Shaping a nanobody against RsfS

A tryptophan stood out at the binding site on the ribosomal silencing factor RsfS from Planctomycetales. Its broad ring sat on a strand, and three hydrophobic side chains of the starting nanobody gathered around it.

Target sequence: MVLDTNSPAQPPAPTNPALEARRRESLESACFVAKLCEEFRGRDTVVLDLTAVTPVFDFFVITTCTNPRTMAAIANEARVQMKARGNSVPRAEGEKVSTWLLQDWGDIVAHFMLPEARELYDLEGLWADAKRVDWQSIAGVPAVTSSN

Starting nanobody: QVQLQESGGGTVQPGGSLKLSCSAAPESFSSLLAVGWFRQAPGQEREFVAGIILAVGYTYYADSVKGRFTISRDNAMNAVYLQMNSVKAEDTAVYYCAATRKGEGGLTGDGFTYWGQGTQVTVSS

Backbone model:
């Protein structure tokens, strides 16, 4: 029996203000990473909001890097600048000559990928139901309104 | 087609340890994006336990098992392991190995398309 085709949105009826503030901080940090990726020559950068589709992850940042040296450089810069913002050292994964590096800050997982890896693994297609964040708008708005 | 084989289930005392294995043929394993473990207790829905993205070695866990369970892969063999430490009665379930191929499905839940037959883990004093 197909019930409840008219489910109300539930963004949050029993919203914990501390949780909302934390999610906003995480979102802003994900957008910061996306901006940094583009500043260091990453391209086609996306931020995915997974909070409505799985309890395991919050935000993905995915960027395309032209070669392994640039990939390593962007990833290292993300680690350094996220630490300067008060984030812990990420758990980093990837092979030495890999086409895909990954850094995990808990709430944010960044994927630095060569074009062939991005096409092959298609993380965006795997999470097609995830919300695409307009990260340029968020990273370009210095006055964040989220403090509740 | 991907054929997954679990092994290592059995009975373990609370606080004890157990190691599960999931294997597949080499050609099948090379096509996979991720391998995960799920579990189902009687009368409950199947739940995600842990996963690994094979290409990069990235591991991720359900909150209920963080710090107690470790998923890993064997680079020389075509196997993924679940090390279960500090087990609790609530860990009693049938454990399923599951996988998704590169370019298919998600990394948790509904996205896994290949499933093993399951192995029973029973935590009893």
């Amino acid at each position: 029996m197909v019930l409840d085709t008219n489910s109300p949105a539930q963004p949050p009826a029993p919203t914990n203000p501390a949780l909302e503030a934390r999610r906003r901080e995480s979102l802003e940090s994900a957008c910061f990473v996306a901006k940094l990726c583009e500043e260091f020559r990453g391209r086609d950068t996306v931020v995915l909001d997974l909070t409505a589709v799985t309890p395991v992850f919050d935000f993905f940042v995915i960027t395309t890097c032209t070669n392994p040296r640039t990939m390593a450089a962007i990833a290292n810069e993300a680690r350094v600048q996220m630490k300067a913002r008060g984030n812990s050292v990420p758990r980093a994964e990837g092979e030495k000559v890999s086409t895909w590096l990954l850094q995990d800050w808990g709430d944010i997982v960044a994927h630095f990928m060569l074009p062939e890896a991005r096409e092959l693994y298609d993380l965006e297609g795997l999470w097609a139901d995830a919300k695409r964040v307009d990260w340029q708008s968020i990273a370009g708005v210095p006055a964040v309104t989220s403090s509740n | 087609q991907v054929q997954l084989q679990e092994s290592g289930g059995g009975t373990v005392q609370p606080g004890g340890s157990l190691k599960l294995s999931c294997s597949a043929a080499p050609e099948s394993f090379s096509s996979l994006l991720a391998v995960g473990w799920f579990r189902q207790a009687p009368g409950q829905e199947r739940e995600f336990v842990a996963g690994i993205i094979l290409a990069v070695g990235y591991t991720y866990y359900a909150d209920s098992v963080k710090g107690r369970f470790t998923i890993s892969r064997d680079n020389a063999m075509n196997a993924v392991y679940l090390q279960m430490n500090s087990v609790k009665a609530e860990d009693t379930a049938v454990y399923y190995c599951a996988a998704t191929r590169k370019g298919e499905g998600g990394l948790t839940g509904d996205g896994f398309t290949y499933w093993g037959q399951g192995t029973q883990v029973t935590v009893s004093s």

All structures and binding outcomes here were computed, and none was checked by experiment. Residues are numbered sequentially along each chain, without an antibody numbering scheme.

That tryptophan, target Trp100, met binder Leu33 from CDR1 and Ile53 and Val56 from CDR2, along with the small Ala55. Binder Tyr58 lay across neighboring strand residues, while binder Tyr60 rested on the target loop bearing Val56 and Phe57. Each mutant was built from the best design so far, called the reference, and compared with it.

Ile53Leu made essentially no difference to predicted binding. Leucine leaned on target Trp100 just as isoleucine had, so moving the branch point of the side chain brought no new partner. The swap was not kept.

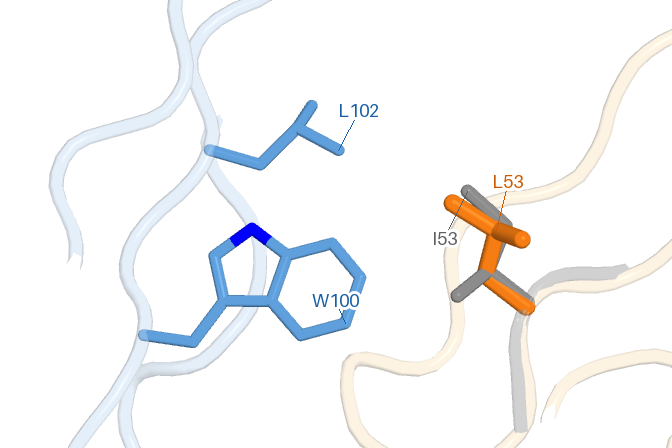
Ile53Leu beside target Trp100 and Leu102, with the old side chain in gray, the new one in orange and target residues in blue. Each close-up shows one of several predicted models, with close polar atoms joined by dashes; the text goes by what most predictions agree on, which may be fewer bonds.

The complex bearing Ile53Tyr/Val56Arg was predicted to be far looser than the reference. Both original residues had touched target Trp100, and the mutant could not be placed reliably. A bulky ring and a long charged chain may have crowded this hydrophobic patch, though their effects could not be separated.

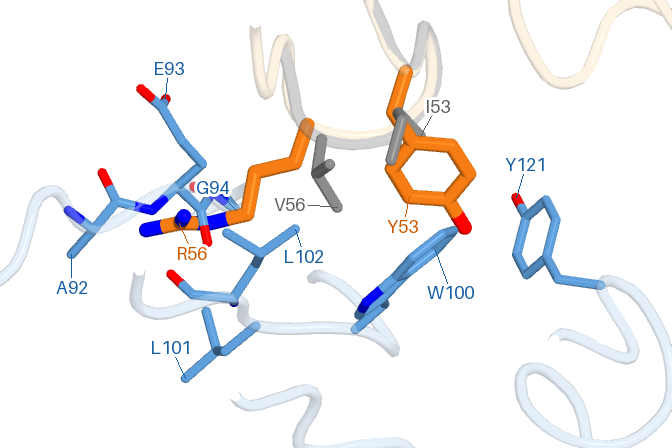
Ile53Tyr/Val56Arg laid onto the earlier pose, near target Glu93, Gly94, Trp100, Leu102 and Tyr121.

With Val56Gln, the reference remained the better predicted binder. Valine had touched target Gly94 and Trp100, whereas glutamine touched Trp100 and Leu102. Its polar amide gained no hydrogen bond there, which probably made it a poor trade for a hydrocarbon.

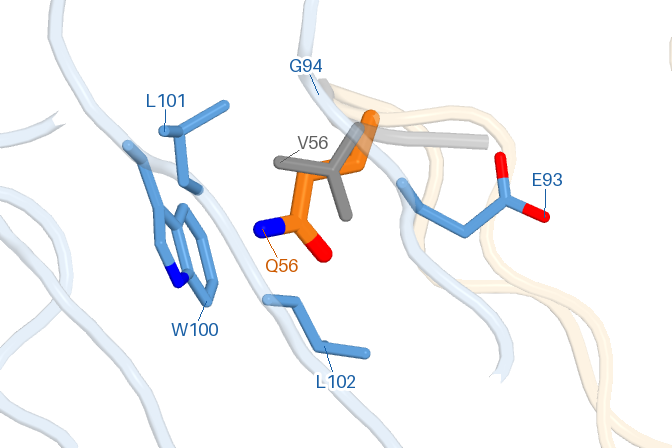
Val56Gln beside target Glu93, Gly94, Trp100 and Leu102.

Once Ser31Glu/Thr100Tyr was introduced, the modelled interaction strengthened, and this mutant became the reference. Binder position 31 made no lasting contact before or after. In CDR3, however, tyrosine reached where threonine had not, hydrogen bonding to target Asp122 and lying against Gly125 and Leu126. Binder Leu33 also gained target Leu123, binder Phe112 met target Leu126, and the backbone of binder Gly109 bonded to target Asp129. The contacts pointed toward the tyrosine, although neither swap was tested alone.

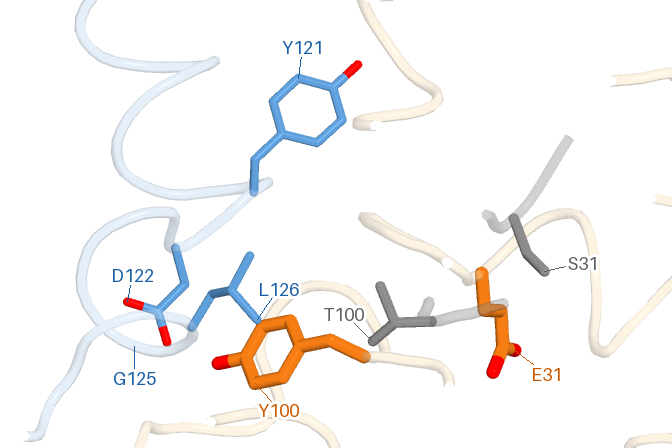
Ser31Glu/Thr100Tyr with target Tyr121, Asp122, Gly125 and Leu126.

For the Leu33Phe/Tyr100Val mutant, predicted binding deteriorated. Phenylalanine kept leucine's partners, but valine lost target Asp122 and Gly125 and only grazed Leu126. The nanobody shifted, and binder Gly109 and Phe112 lost their new contacts. Valine was plausibly too short to stand in for tyrosine, though the larger ring at 33 may have contributed.

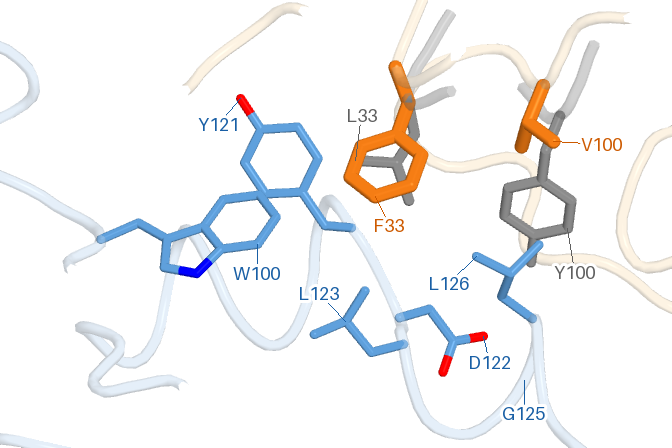
Leu33Phe/Tyr100Val with target Trp100, Tyr121, Asp122, Leu123 and Leu126.

Val56Ile produced no clear change in predicted binding. Isoleucine stayed on target Trp100 and traded Gly94 for Leu102, while the backbone of binder Gly103 gained a hydrogen bond to target Asp122. Glutamine had touched the same partners and fared worse, suggesting that hydrophobic character mattered here. The reference kept its valine.

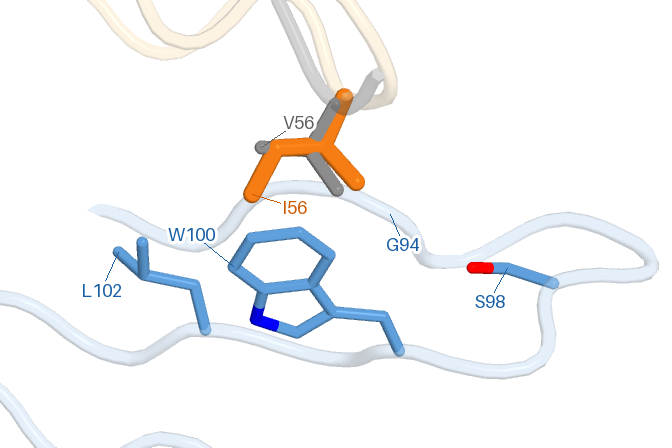
Val56Ile beside target Gly94, Ser98, Trp100 and Leu102.

The complex with Tyr58Lys/Lys102Tyr was expected to be much looser, and no dependable pose emerged. Binder Tyr58 had contacted target Phe57, Arg91, Glu93 and Leu102 and hydrogen bonded to Asp104, while binder Lys102 had rested on target Tyr121. Lysine might seem a good match for the acidic residues, but it cannot supply a ring's flat surface. Losing Tyr58 was the likelier cause, though the paired swaps left that unproven.

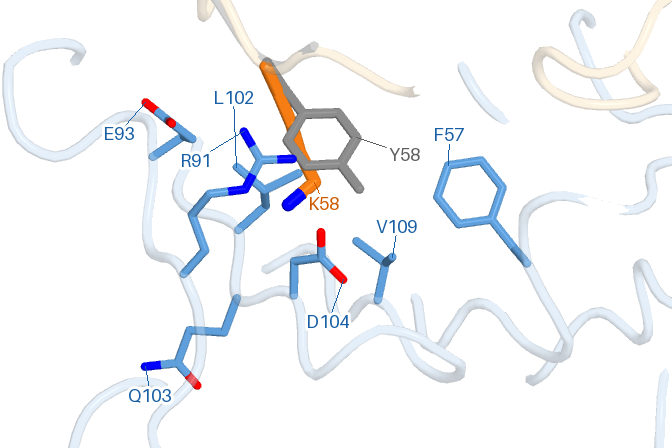
Tyr58Lys laid onto the earlier pose, among target Phe57, Arg91, Glu93, Leu102 and Asp104.

Leu33Asn/Gly109Asp left the reference ahead in predicted binding. Asparagine hydrogen bonded to the backbone of target Leu120 and Tyr121 but gave up Trp100, Leu123 and Leu126. Aspartate lost glycine's backbone bond to target Asp129. Other contacts rearranged too, with binder Lys102 moving from target Tyr121 to Glu119. The new polar bonds apparently did not repay the losses.

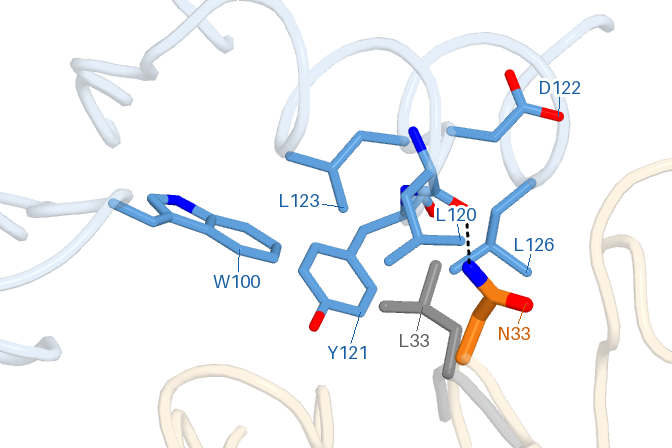
Leu33Asn with target Trp100, Leu120, Tyr121, Leu123 and Leu126.

Once Tyr60His was introduced, the computed interaction weakened sharply. Tyrosine had spanned target Val56, Phe57 and Trp127, and the mutant had no trustworthy placement. The smaller, more polar histidine ring probably covered this hydrophobic surface poorly.

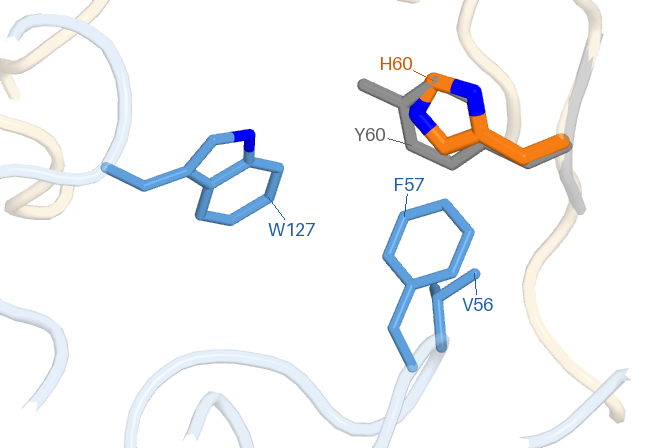
Tyr60His beside target Val56, Phe57 and Trp127.

For Tyr60Trp/Gly109Glu, binding was predicted to decline. Tryptophan retained target Val56, Phe57 and Trp127, but glutamate lost the backbone bond to target Asp129. Among other shifts, binder Leu33 let go of target Leu123, and binder Lys102 exchanged target Tyr121 for Glu119 and Asp122. Either swap could have been responsible.

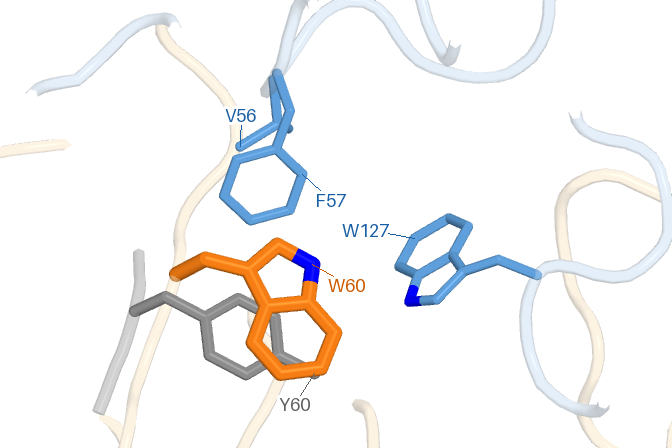
Tyr60Trp beside target Val56, Phe57 and Trp127.

The predicted effect of Gly109Phe was a decrease in binding. The backbone bond to target Asp129 vanished again, and the ring found no stable partner. Because a neutral residue broke this bond just as the acidic ones had, charge repulsion alone was an unlikely explanation. Glycine may have allowed a backbone shape that larger residues could not adopt.

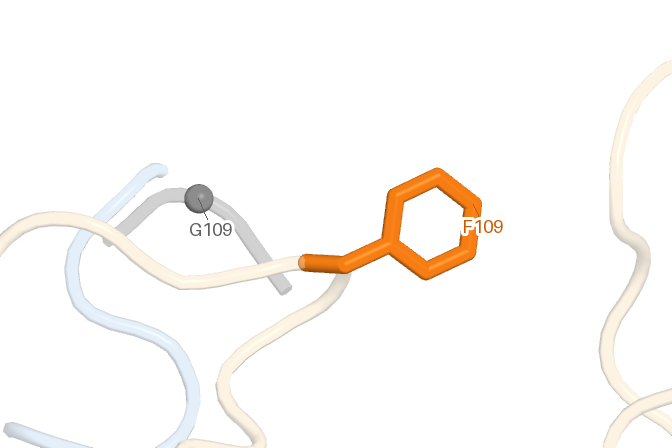
Gly109Phe, with the old binder laid onto the new pose and no target residue near enough to draw.

The complex carrying Tyr60Met was modelled as far looser than the reference, with no convincing bound arrangement. Methionine is hydrophobic but slender and flexible, so covering target Val56, Phe57 and Trp127 seemed to take more than a greasy side chain.

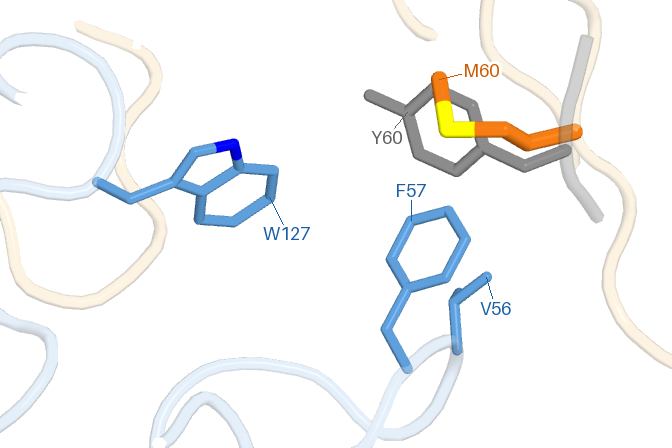
Tyr60Met beside target Val56, Phe57 and Trp127.

When Ile53Leu was tried on the current reference, the mutant was predicted to outperform it and took its place. Leucine now touched target Leu123 as well as Trp100, both of which binder Leu33 released, and binder Val56 left target Gly94. Binder Lys102 gained a salt bridge to target Glu119, a hydrogen bond to its backbone and contact with Asp122. The same swap had been neutral before Ser31Glu/Thr100Tyr, so its value evidently depended on the surrounding sequence.

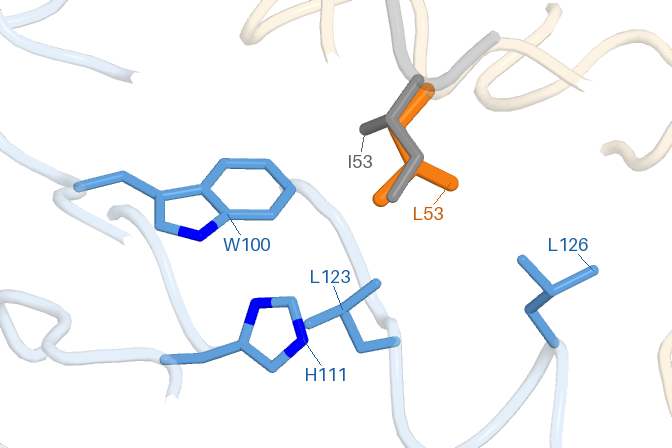
Ile53Leu with target Trp100, His111, Leu123 and Leu126.

Once Glu31Ser/Leu33Arg was introduced, the predicted interaction weakened greatly. Position 31 still had no lasting partner. Arginine kept leucine's contact with target Tyr121 and added Leu120, including a bond to its backbone, so the contacts did not explain the drop. Placing a charge beside a hydrophobic patch was one possible cost.

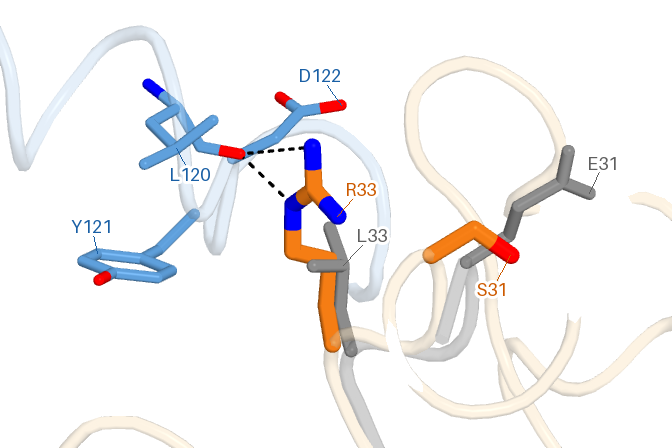
Glu31Ser/Leu33Arg with target Leu120, Tyr121 and Asp122.

For the Tyr60Val mutant, computed binding deteriorated severely. Valine still touched target Val56 and Phe57 but no longer reached Trp127, and the salt bridge between binder Lys102 and target Glu119 disappeared. As with histidine and methionine, the result suggested a need for a large aromatic ring.

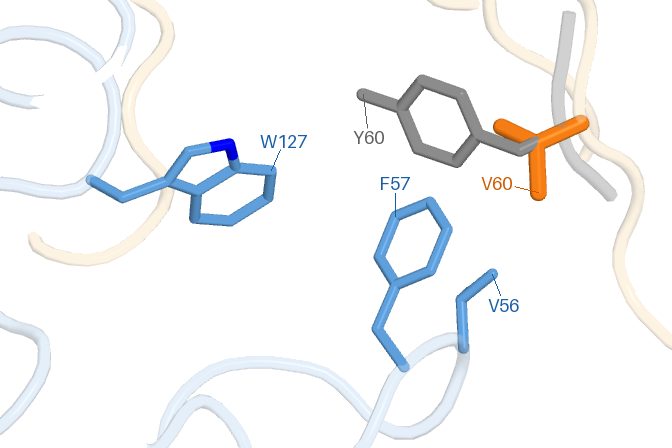
Tyr60Val beside target Val56, Phe57 and Trp127.

Val56Ile/Gly103Lys brought an increase in predicted binding, and both swaps were kept. Isoleucine held target Trp100 and Leu102, gave up Val97 and added Glu93 and Gly94, while binder Thr59 gained a hydrogen bond to target Arg91. Lysine had no stable partner and lost the backbone bond that glycine had made to target Asp122 in this reference. Binder Tyr100 also lost a bond to the backbone of target Leu126. Val56Ile alone had been neutral in an earlier background, so the gain could not be assigned to either swap.

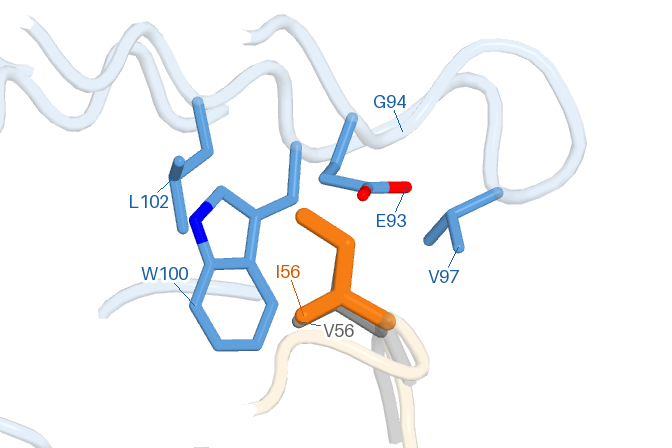
Val56Ile with target Glu93, Gly94, Val97, Trp100 and Leu102.

That mutant was the best design overall, carrying Ser31Glu/Ile53Leu/Val56Ile/Thr100Tyr/Gly103Lys. Its predicted binding was far better than that of the starting nanobody, and its interface was modelled with confidence.

Final nanobody: QVQLQESGGGTVQPGGSLKLSCSAAPESFSELLAVGWFRQAPGQEREFVAGILLAIGYTYYADSVKGRFTISRDNAMNAVYLQMNSVKAEDTAVYYCAAYRKKEGGLTGDGFTYWGQGTQVTVSS

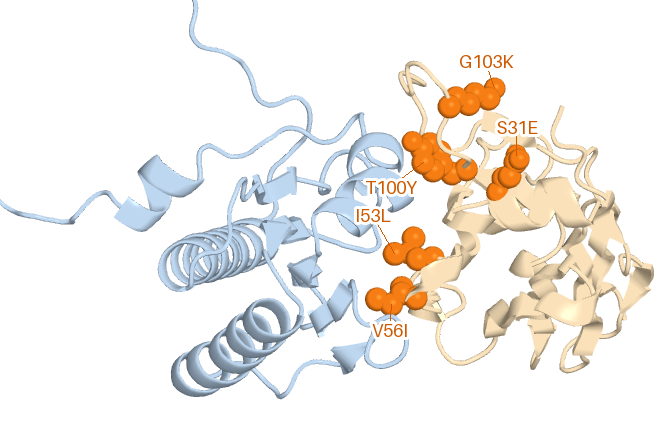
The whole final complex, with the target in pale blue, the binder in pale orange and side chains that differ from the start as orange spheres.

Against RsfS, the predictions favored a hydrophobic center flanked by tyrosines. Around target Trp100, they preferred aliphatic residues, with leucine at binder position 53 and isoleucine or valine at 56, joined by Leu33 against target Tyr121. Binder Tyr60, spanning target Val56, Phe57 and Trp127, had the clearest support. Paired swaps also supported binder Tyr58 and Tyr100, each combining ring packing with a hydrogen bond, to target Asp104 and Asp122 respectively. Binder Lys102 supplied a positive partner for target Glu119.

The predictions disfavored smaller or nonaromatic residues at binder position 60, polar ones at 56, and replacing Gly109, even though its bond to target Asp129 was not among the final contacts. Mutants with aromatic, polar or charged residues at 33, or tyrosine at 53, also fared worse, but always alongside a second swap.